User: The target is a DSBA-like thioredoxin domain-containing protein from Actinomycetes.

Target sequence: MRTRFKLARDEDGFVARLTPAQTAAMREALSHVRHRDVSDLTLRLRLGTDRETVDALIERLAGGHTESRDIRFRAEELHAVHSALTTAPTMFVSREGAFLQEPFHIRLGFYRENFDALAYGIAEAVSEV

Starting minibinder: MSPATRRRVAHYKKQARDFARDVREEGDDDPEDKQEMLDLIQQFVPNISRADLDEIKRIIMSA

In silico complex, binder last:
Amino acid sequence: MRTRFKLARDEDGFVARLTPAQTAAMREALSHVRHRDVSDLTLRLRLGTDRETVDALIERLAGGHTESRDIRFRAEELHAVHSALTTAPTMFVSREGAFLQEPFHIRLGFYRENFDALAYGIAEAVSEV
Amino acid sequence: MSPATRRRVAHYKKQARDFARDVREEGDDDPEDKQEMLDLIQQFVPNISRADLDEIKRIIMSA
Repeated sequence: MRTRFKLARDEDGFVARLTPAQTAAMREALSHVRHRDVSDLTLRLRLGTDRETVDALIERLAGGHTESRDIRFRAEELHAVHSALTTAPTMFVSREGAFLQEPFHIRLGFYRENFDALAYGIAEAVSEV
Repeated sequence: MSPATRRRVAHYKKQARDFARDVREEGDDDPEDKQEMLDLIQQFVPNISRADLDEIKRIIMSA
């Protein structure tokens, strides 16, 4: 998965050119957090937005593409993506505090460092626009 | 090599192929991007074999 993340500012938010792997990572992170937090209050705490916004965002990130594509994000939506990438790994920690890398990979199709690198790239790209 | 490390290497070989395809399609050939990708893979799989690393390097640098 490419770790550089490029944004362009437009009138209402951001446009990102996402590879299929970046799109899949974002979708898997959002979907995992979305289906673990069923209350609107908890979802707002974790992702900073409501259920309808998260569900629509997951649908827009639906996979099956083999090429990079432009995806539009409002600031609220990009925040939800960033928060999902950082939050999903916390759901794979043992009682002893160890990160469960193989269960994480089996469930999400990525390694934790892939999510961490993408989240870092989003934050850096936002600072540059 | 453990089965877990083998899976992780396979994952990063796929990522290297995807990266190389993206570079060719975009025409965005930046040697610093290629080196950064290679450095990150070495950081993420510190026990990667020389043969596997050399293969990943060939894939990335040939883009």

Reply: Every structure and every effect on binding here is a computed prediction, with nothing measured.

User: Is L to T at binder position 40 harmful or helpful?

Reply: Helpful, the prediction suggests. In the second helix, L40 rests against target T3, whereas the smaller threonine only grazes target E113. Binder R8 gains contact with target Q101, and binder E32 a salt bridge to target R4, so the benefit may be indirect. T40 is carried forward.

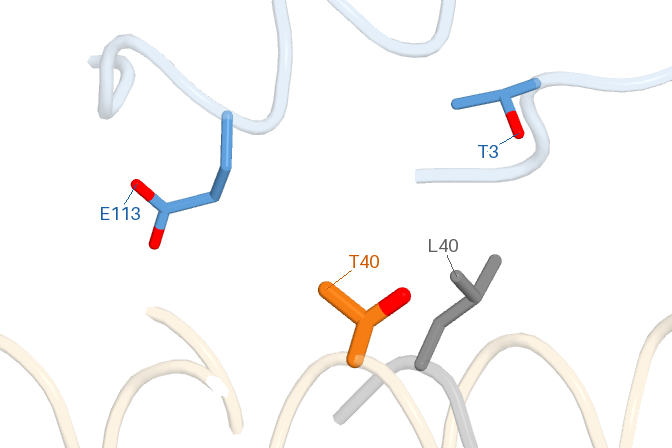
L to T at position 40 near target T3 and E113, with the old side chain gray, the new one orange and target residues blue. Here and below, any dashes link polar atoms that lie close in one sampled model; only those that persist from model to model count as bonds in the text.

User: Will the target be bound less tightly after F to M at position 44?

Reply: Yes, far less tightly, as modelled. The second-helix ring lies against target E113, and with flexible methionine there is no reliable binding pose to explain the loss. F44 stays.

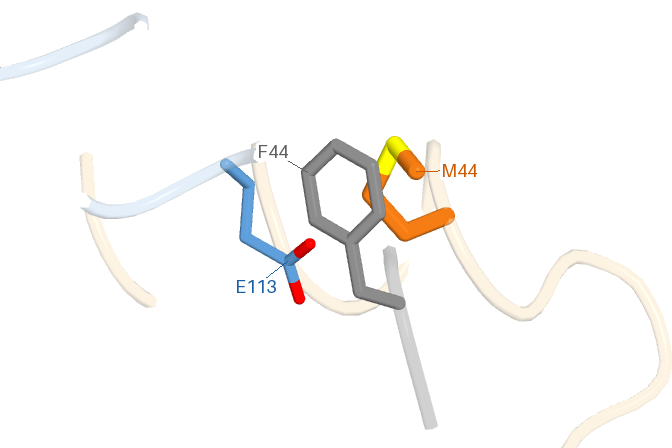
F to M at position 44, beside target E113.

User: If the binder carries R to M at position 7, does binding get stronger?

Reply: No, it is predicted to weaken sharply. R7, in the first helix, forms a salt bridge with target E102, which neutral methionine cannot do. That loss is a plausible cause, though this design cannot be placed with confidence. R7 stays.

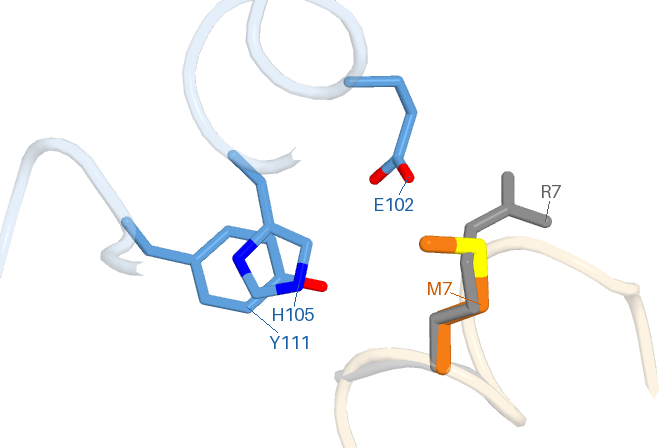
R to M at position 7, with target E102, H105 and Y111.

User: Is R to K at position 8, with F to S at position 44, an upgrade or a downgrade?

Reply: A predicted upgrade. In the first helix, K8 still touches target Q101 and Y111, but loses arginine's salt bridge to target E113 and the backbone hydrogen bond to Y111. S44 keeps contact with E113 and adds a hydrogen bond, a natural match of hydroxyl and carboxylate. Neither substitution can be credited alone, and both join the best design so far.

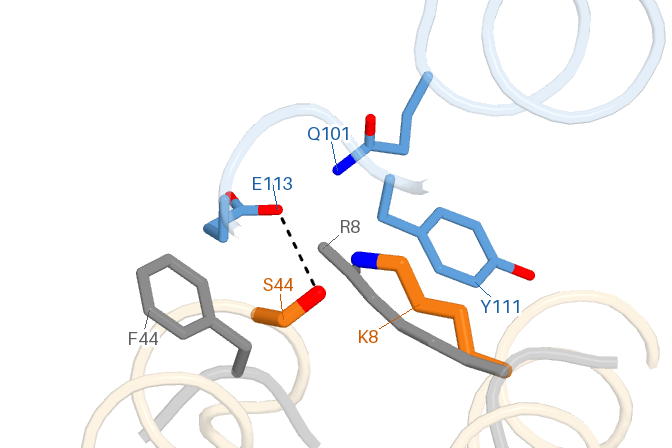
R to K at position 8 and F to S at position 44, with target Q101, Y111 and E113.

User: Does D to A at position 28, with D to P at position 30, harm or help?

Reply: It is expected to harm binding. In the binder's loop, A28 gives up a salt bridge to target R2 and hardly reaches it, while P30 loses a faint contact with target R4. Removing two negative charges near these arginines probably costs attraction. Both aspartates stay.

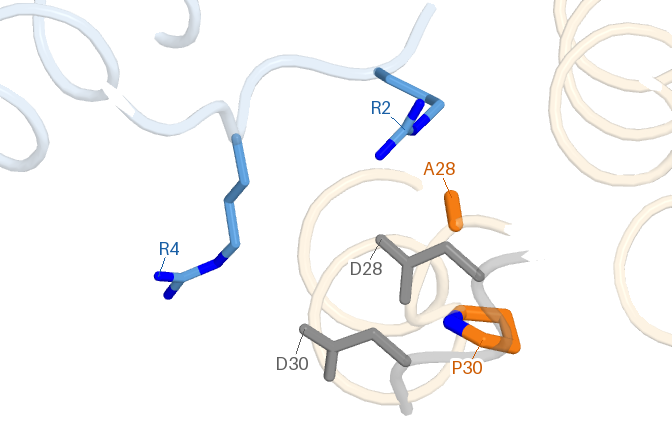
D to A at position 28 and D to P at position 30, with target R2 and R4.

User: Is the target held less tightly after D to Y at position 22 and D to Q at position 28?

Reply: Yes, much less tightly, by prediction. Beforehand, first-helix D22 touches target T19 and loop D28 pairs with target R2. Afterward, no dependable pose emerges. Added bulk or lost charge could be responsible, and neither substitution is kept.

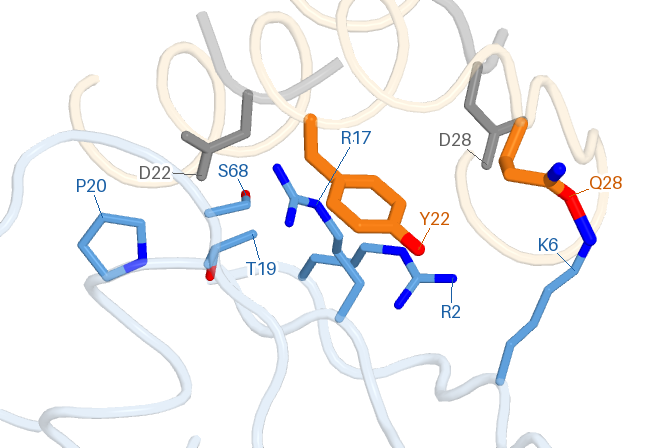
D to Y at position 22 and D to Q at position 28, with target R2, K6, R17 and T19.

User: Would F to W at position 19 strengthen binding?

Reply: No, computed binding falls steeply. F19, in the first helix, lies against target R2. Tryptophan's larger double ring may not fit there, although the resulting complex is too uncertain to show this. F19 stays.

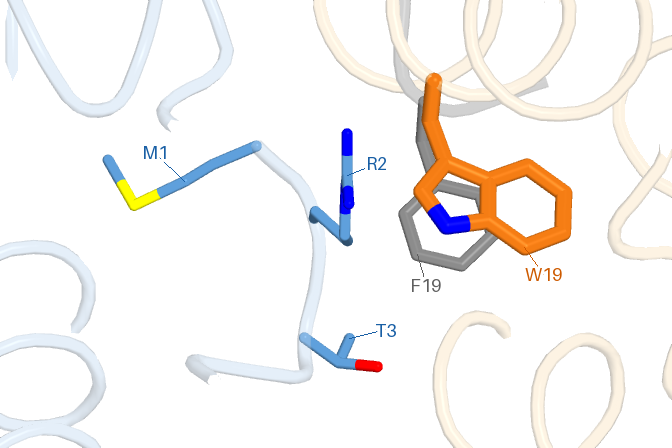
F to W at position 19, with target M1, R2 and T3.

User: Is E to D at position 32 an upgrade or a downgrade?

Reply: Neither; the prediction is a sideways move. The shorter acid in the second helix still touches target R4 but loses its salt bridge to it, suggesting that this bridge adds little. E32 stays.

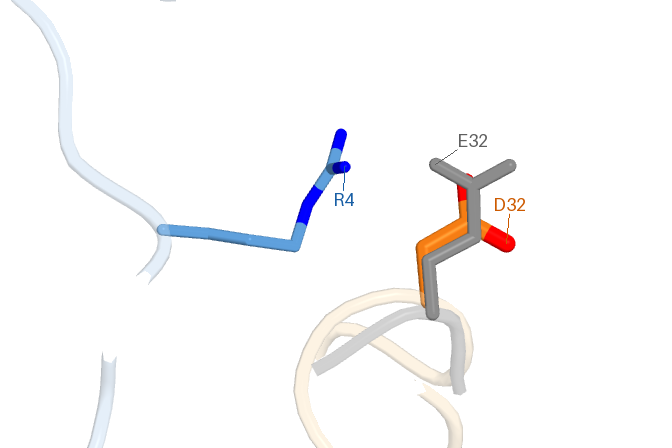
E to D at position 32, beside target R4.

User: Is Y to W at position 12, with E to R at position 26, harmful or helpful?

Reply: Very harmful, according to the prediction. Both sit in the first helix. W12 still touches target N114 but loses tyrosine's hydrogen bond to it and the contact with target Y111. Binder E26 pairs with target R2 and hydrogen bonds to target S68, whereas R26 reaches the backbone of target R17 and puts positive charge near R2. Repulsion and lost bonds may both contribute, and neither substitution is kept.

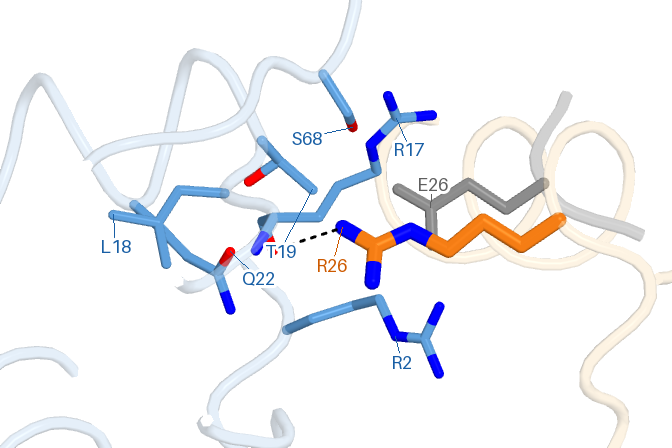
E to R at position 26, with target R2, R17 and S68.

User: Does binding loosen after H to Y at position 11 and F to Y at position 19?

Reply: No, it is modelled as about equally tight. In the first helix, Y11 keeps histidine's contacts with target H105 and Y111 and adds a hydrogen bond to target N114, while binder Q15 loses its own bond there. Binder Y19 meets target R2 as phenylalanine does. Both rings seem tolerated, but neither is adopted.

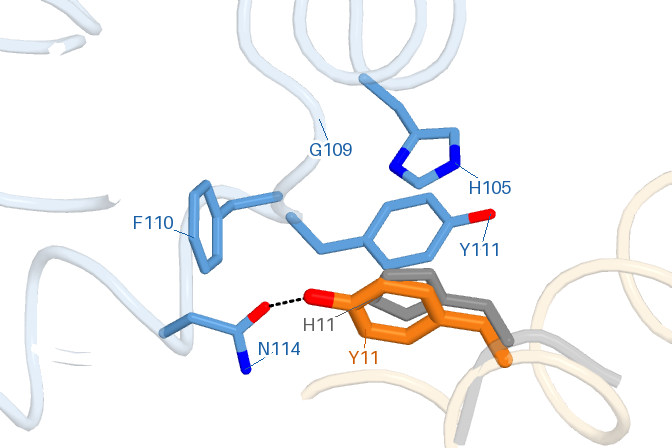
H to Y at position 11, with target H105, Y111 and N114.

User: With K to N at position 8 and H to L at position 11, does binding get stronger?

Reply: No, it is expected to become far weaker. Binder K8 and H11 both press against target Y111, and touch target Q101 and H105 respectively. Shortening one and removing the other's ring may undo this packing, but there is no trustworthy pose to check. K8 and H11 stay.

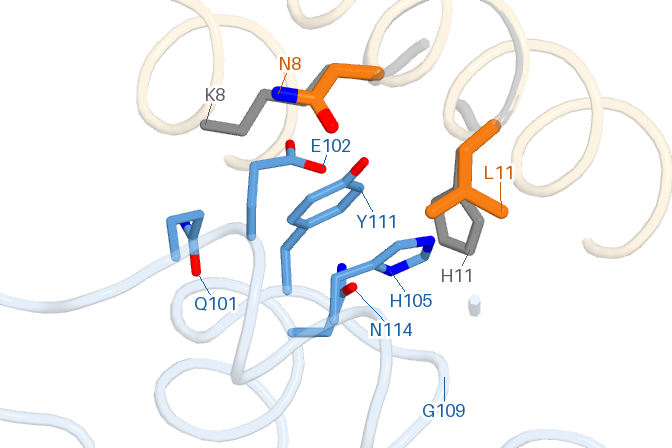
K to N at position 8 and H to L at position 11, with target Q101, H105 and Y111.

User: Is D to W at position 22 an upgrade or a downgrade?

Reply: A computed downgrade. Aspartate touches target T19, whereas tryptophan spreads across target P20, T66 and E67. The contacts alone do not explain the decline, though losing an acid near the target's arginines may matter. D22 stays.

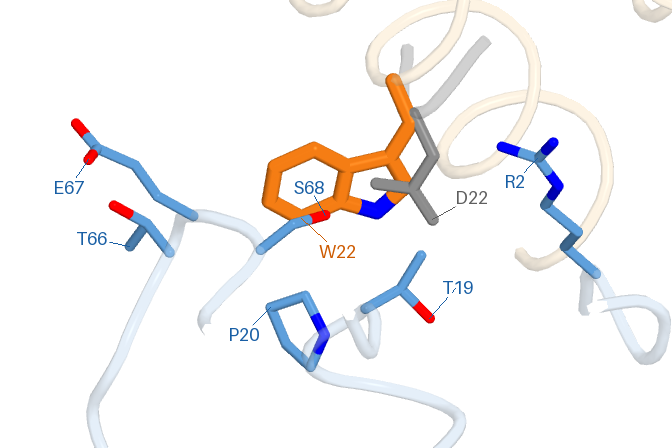
D to W at position 22, with target T19, P20, T66 and E67.

User: Is D to E at position 33 harmful or helpful?

Reply: Helpful, as predicted. This second-helix acid keeps its salt bridge to target R2 and its contact with target R4. It now also packs against R2 and hydrogen bonds to the backbone of target T3 and R4. One extra carbon seems to give the same charge better reach, although binder D28 trades its salt bridge to R2 for a backbone hydrogen bond. E33 is carried forward.

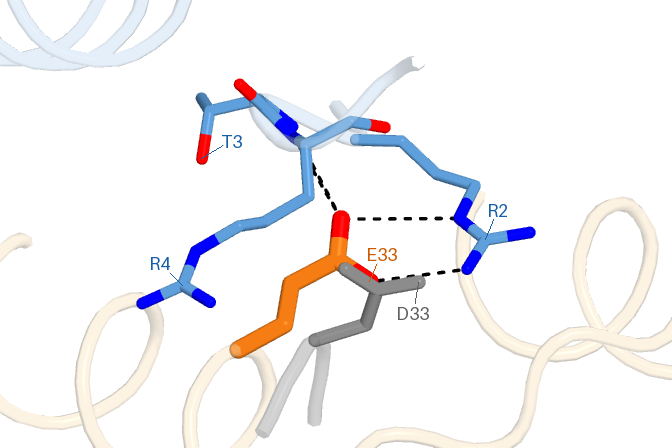
D to E at position 33, with target R2, T3 and R4.

User: Will the target be bound less tightly after R to T at position 7 and Q to M at position 15?

Reply: Yes, predicted binding is far looser. Binder T7 scarcely reaches target E102, so the salt bridge is gone. Further along the first helix, M15 exchanges a hydrogen bond to target N114 for packing against target Y111 and E113. The binder shifts, and its K8 leaves target Q101 and Y111. The lost polar links may help position the helix, and R7 and Q15 both stay.

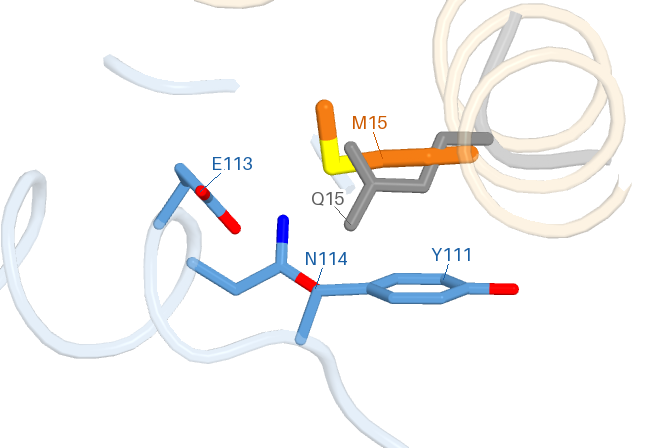
Q to M at position 15, with target Y111, E113 and N114.

User: If the binder carries V to S at position 23 and T to F at position 40, does binding get stronger?

Reply: Yes, it is predicted to get much stronger. In the first helix, S23 replaces valine's packing against target R2 with a hydrogen bond. Where binder T40 touches only target E113, the broad ring of F40 spans target T3, E113 and A117. Binder K8 also gains a salt bridge to E113, and binder Y12 a hydrogen bond. Fuller packing and new polar bonds may share the credit, and both substitutions enter the best design so far.

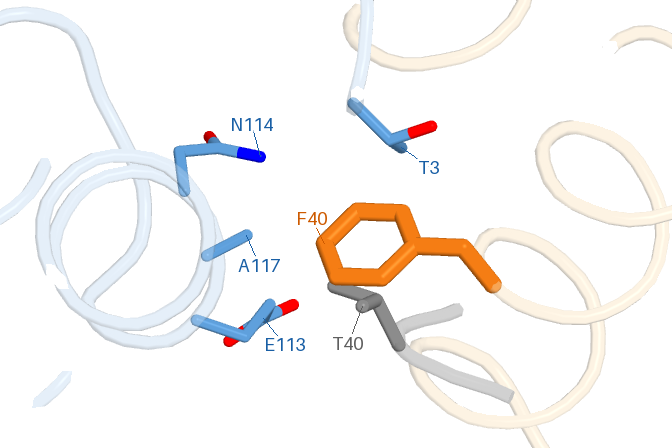
T to F at position 40, with target T3, E113 and A117.

User: Is H to Y at position 11, on its own, an upgrade or a downgrade?

Reply: Neither, as modelled. Both rings lie against target H105, F110 and Y111 and hydrogen bond to target N114, so they appear to do the same job. Tyrosine adds packing against N114, but binder Q15 again loses its bond there. H11 stays.

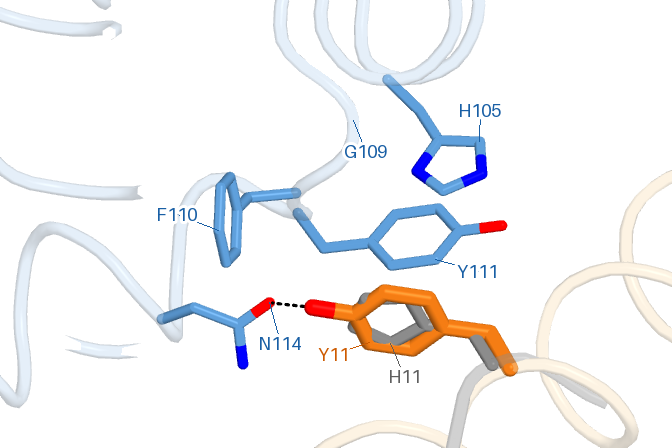
H to Y at position 11, with target H105, F110, Y111 and N114.

User: Does A to K at position 4, with S to E at position 23, harm or help?

Reply: Neither, the prediction suggests. Early in the first helix, K4 touches target E102 as alanine does, without forming a salt bridge. Binder E23 loses serine's hydrogen bond and only brushes target R2. That bond may be dispensable, unless other changes compensate. A4 and S23 stay.

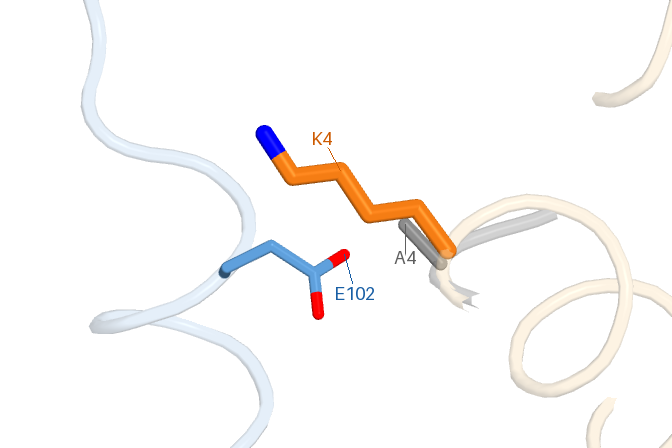
A to K at position 4, beside target E102.

User: Is the target held less tightly after K to M at position 8 and E to I at position 33?

Reply: Yes, a large loss is expected. Binder K8 forms a salt bridge with target E113, and binder E33 with target R2. Nonpolar replacements can make neither, which may be why no convincing pose appears. K8 and E33 stay.

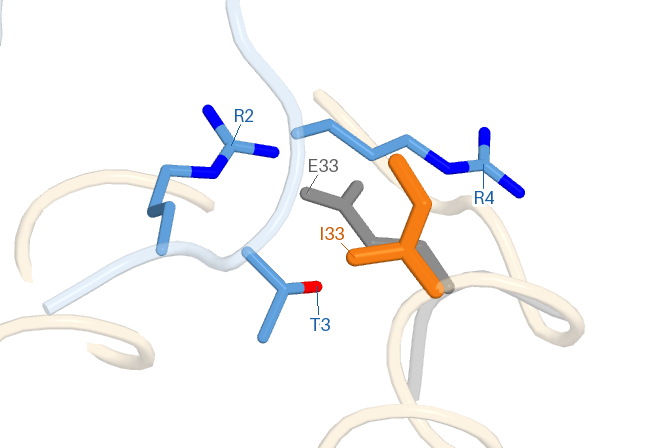
E to I at position 33, with target R2, T3 and R4.

User: Would Q to E at position 15 strengthen binding?

Reply: No, computed binding stays about the same. The similarly shaped glutamate still touches target M1 and hydrogen bonds to its backbone and to target N114, so the added charge seems to matter little. Q15 stays.

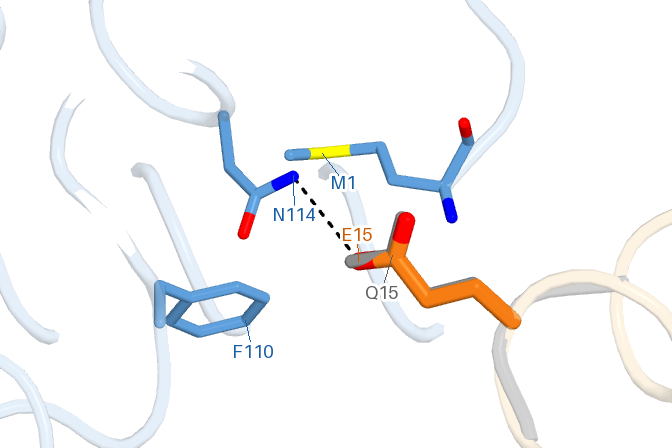
Q to E at position 15, with target M1, F110 and N114.

User: Which design is best overall?

Reply: The one carrying R to K at position 8, V to S at 23, D to E at 33, L to F at 40 and F to S at 44. It is predicted to bind far better than the start, with a confidently modelled interface.

Its sequence: MSPATRRKVAHYKKQARDFARDSREEGDDDPEEKQEMLDFIQQSVPNISRADLDEIKRIIMSA

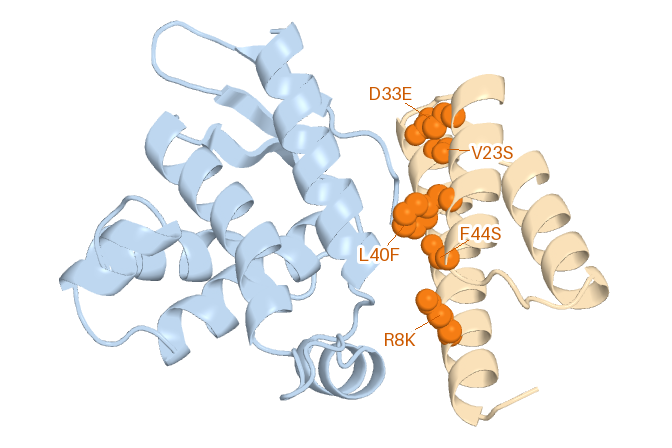
The whole final complex, with the target pale blue, the binder pale orange and side chains that differ from the start as orange spheres.

User: What does this target want from a binder?

Reply: The predictions favor matching charges on two patches. Target R2, R4, K6 and R17 are met by binder acids at 26, 28, 30, 33 and 36, with glutamate preferred to aspartate at 33. Target E102 and E113 are met by binder R7 and K8.

Around those pairs, they favor a binder with histidine or tyrosine at 11, tyrosine at 12, glutamine or glutamate at 15, and phenylalanine or tyrosine at 19. Phenylalanine at 40 and serine at 23 and 44 also fare well, though each arrives with a partner substitution.

They disfavor methionine at 7 or 44 and tryptophan at 19 or 22. Paired substitutions also argue, less directly, against stripping the loop's acids, placing a positive charge at 26, or making 8 and 33 nonpolar.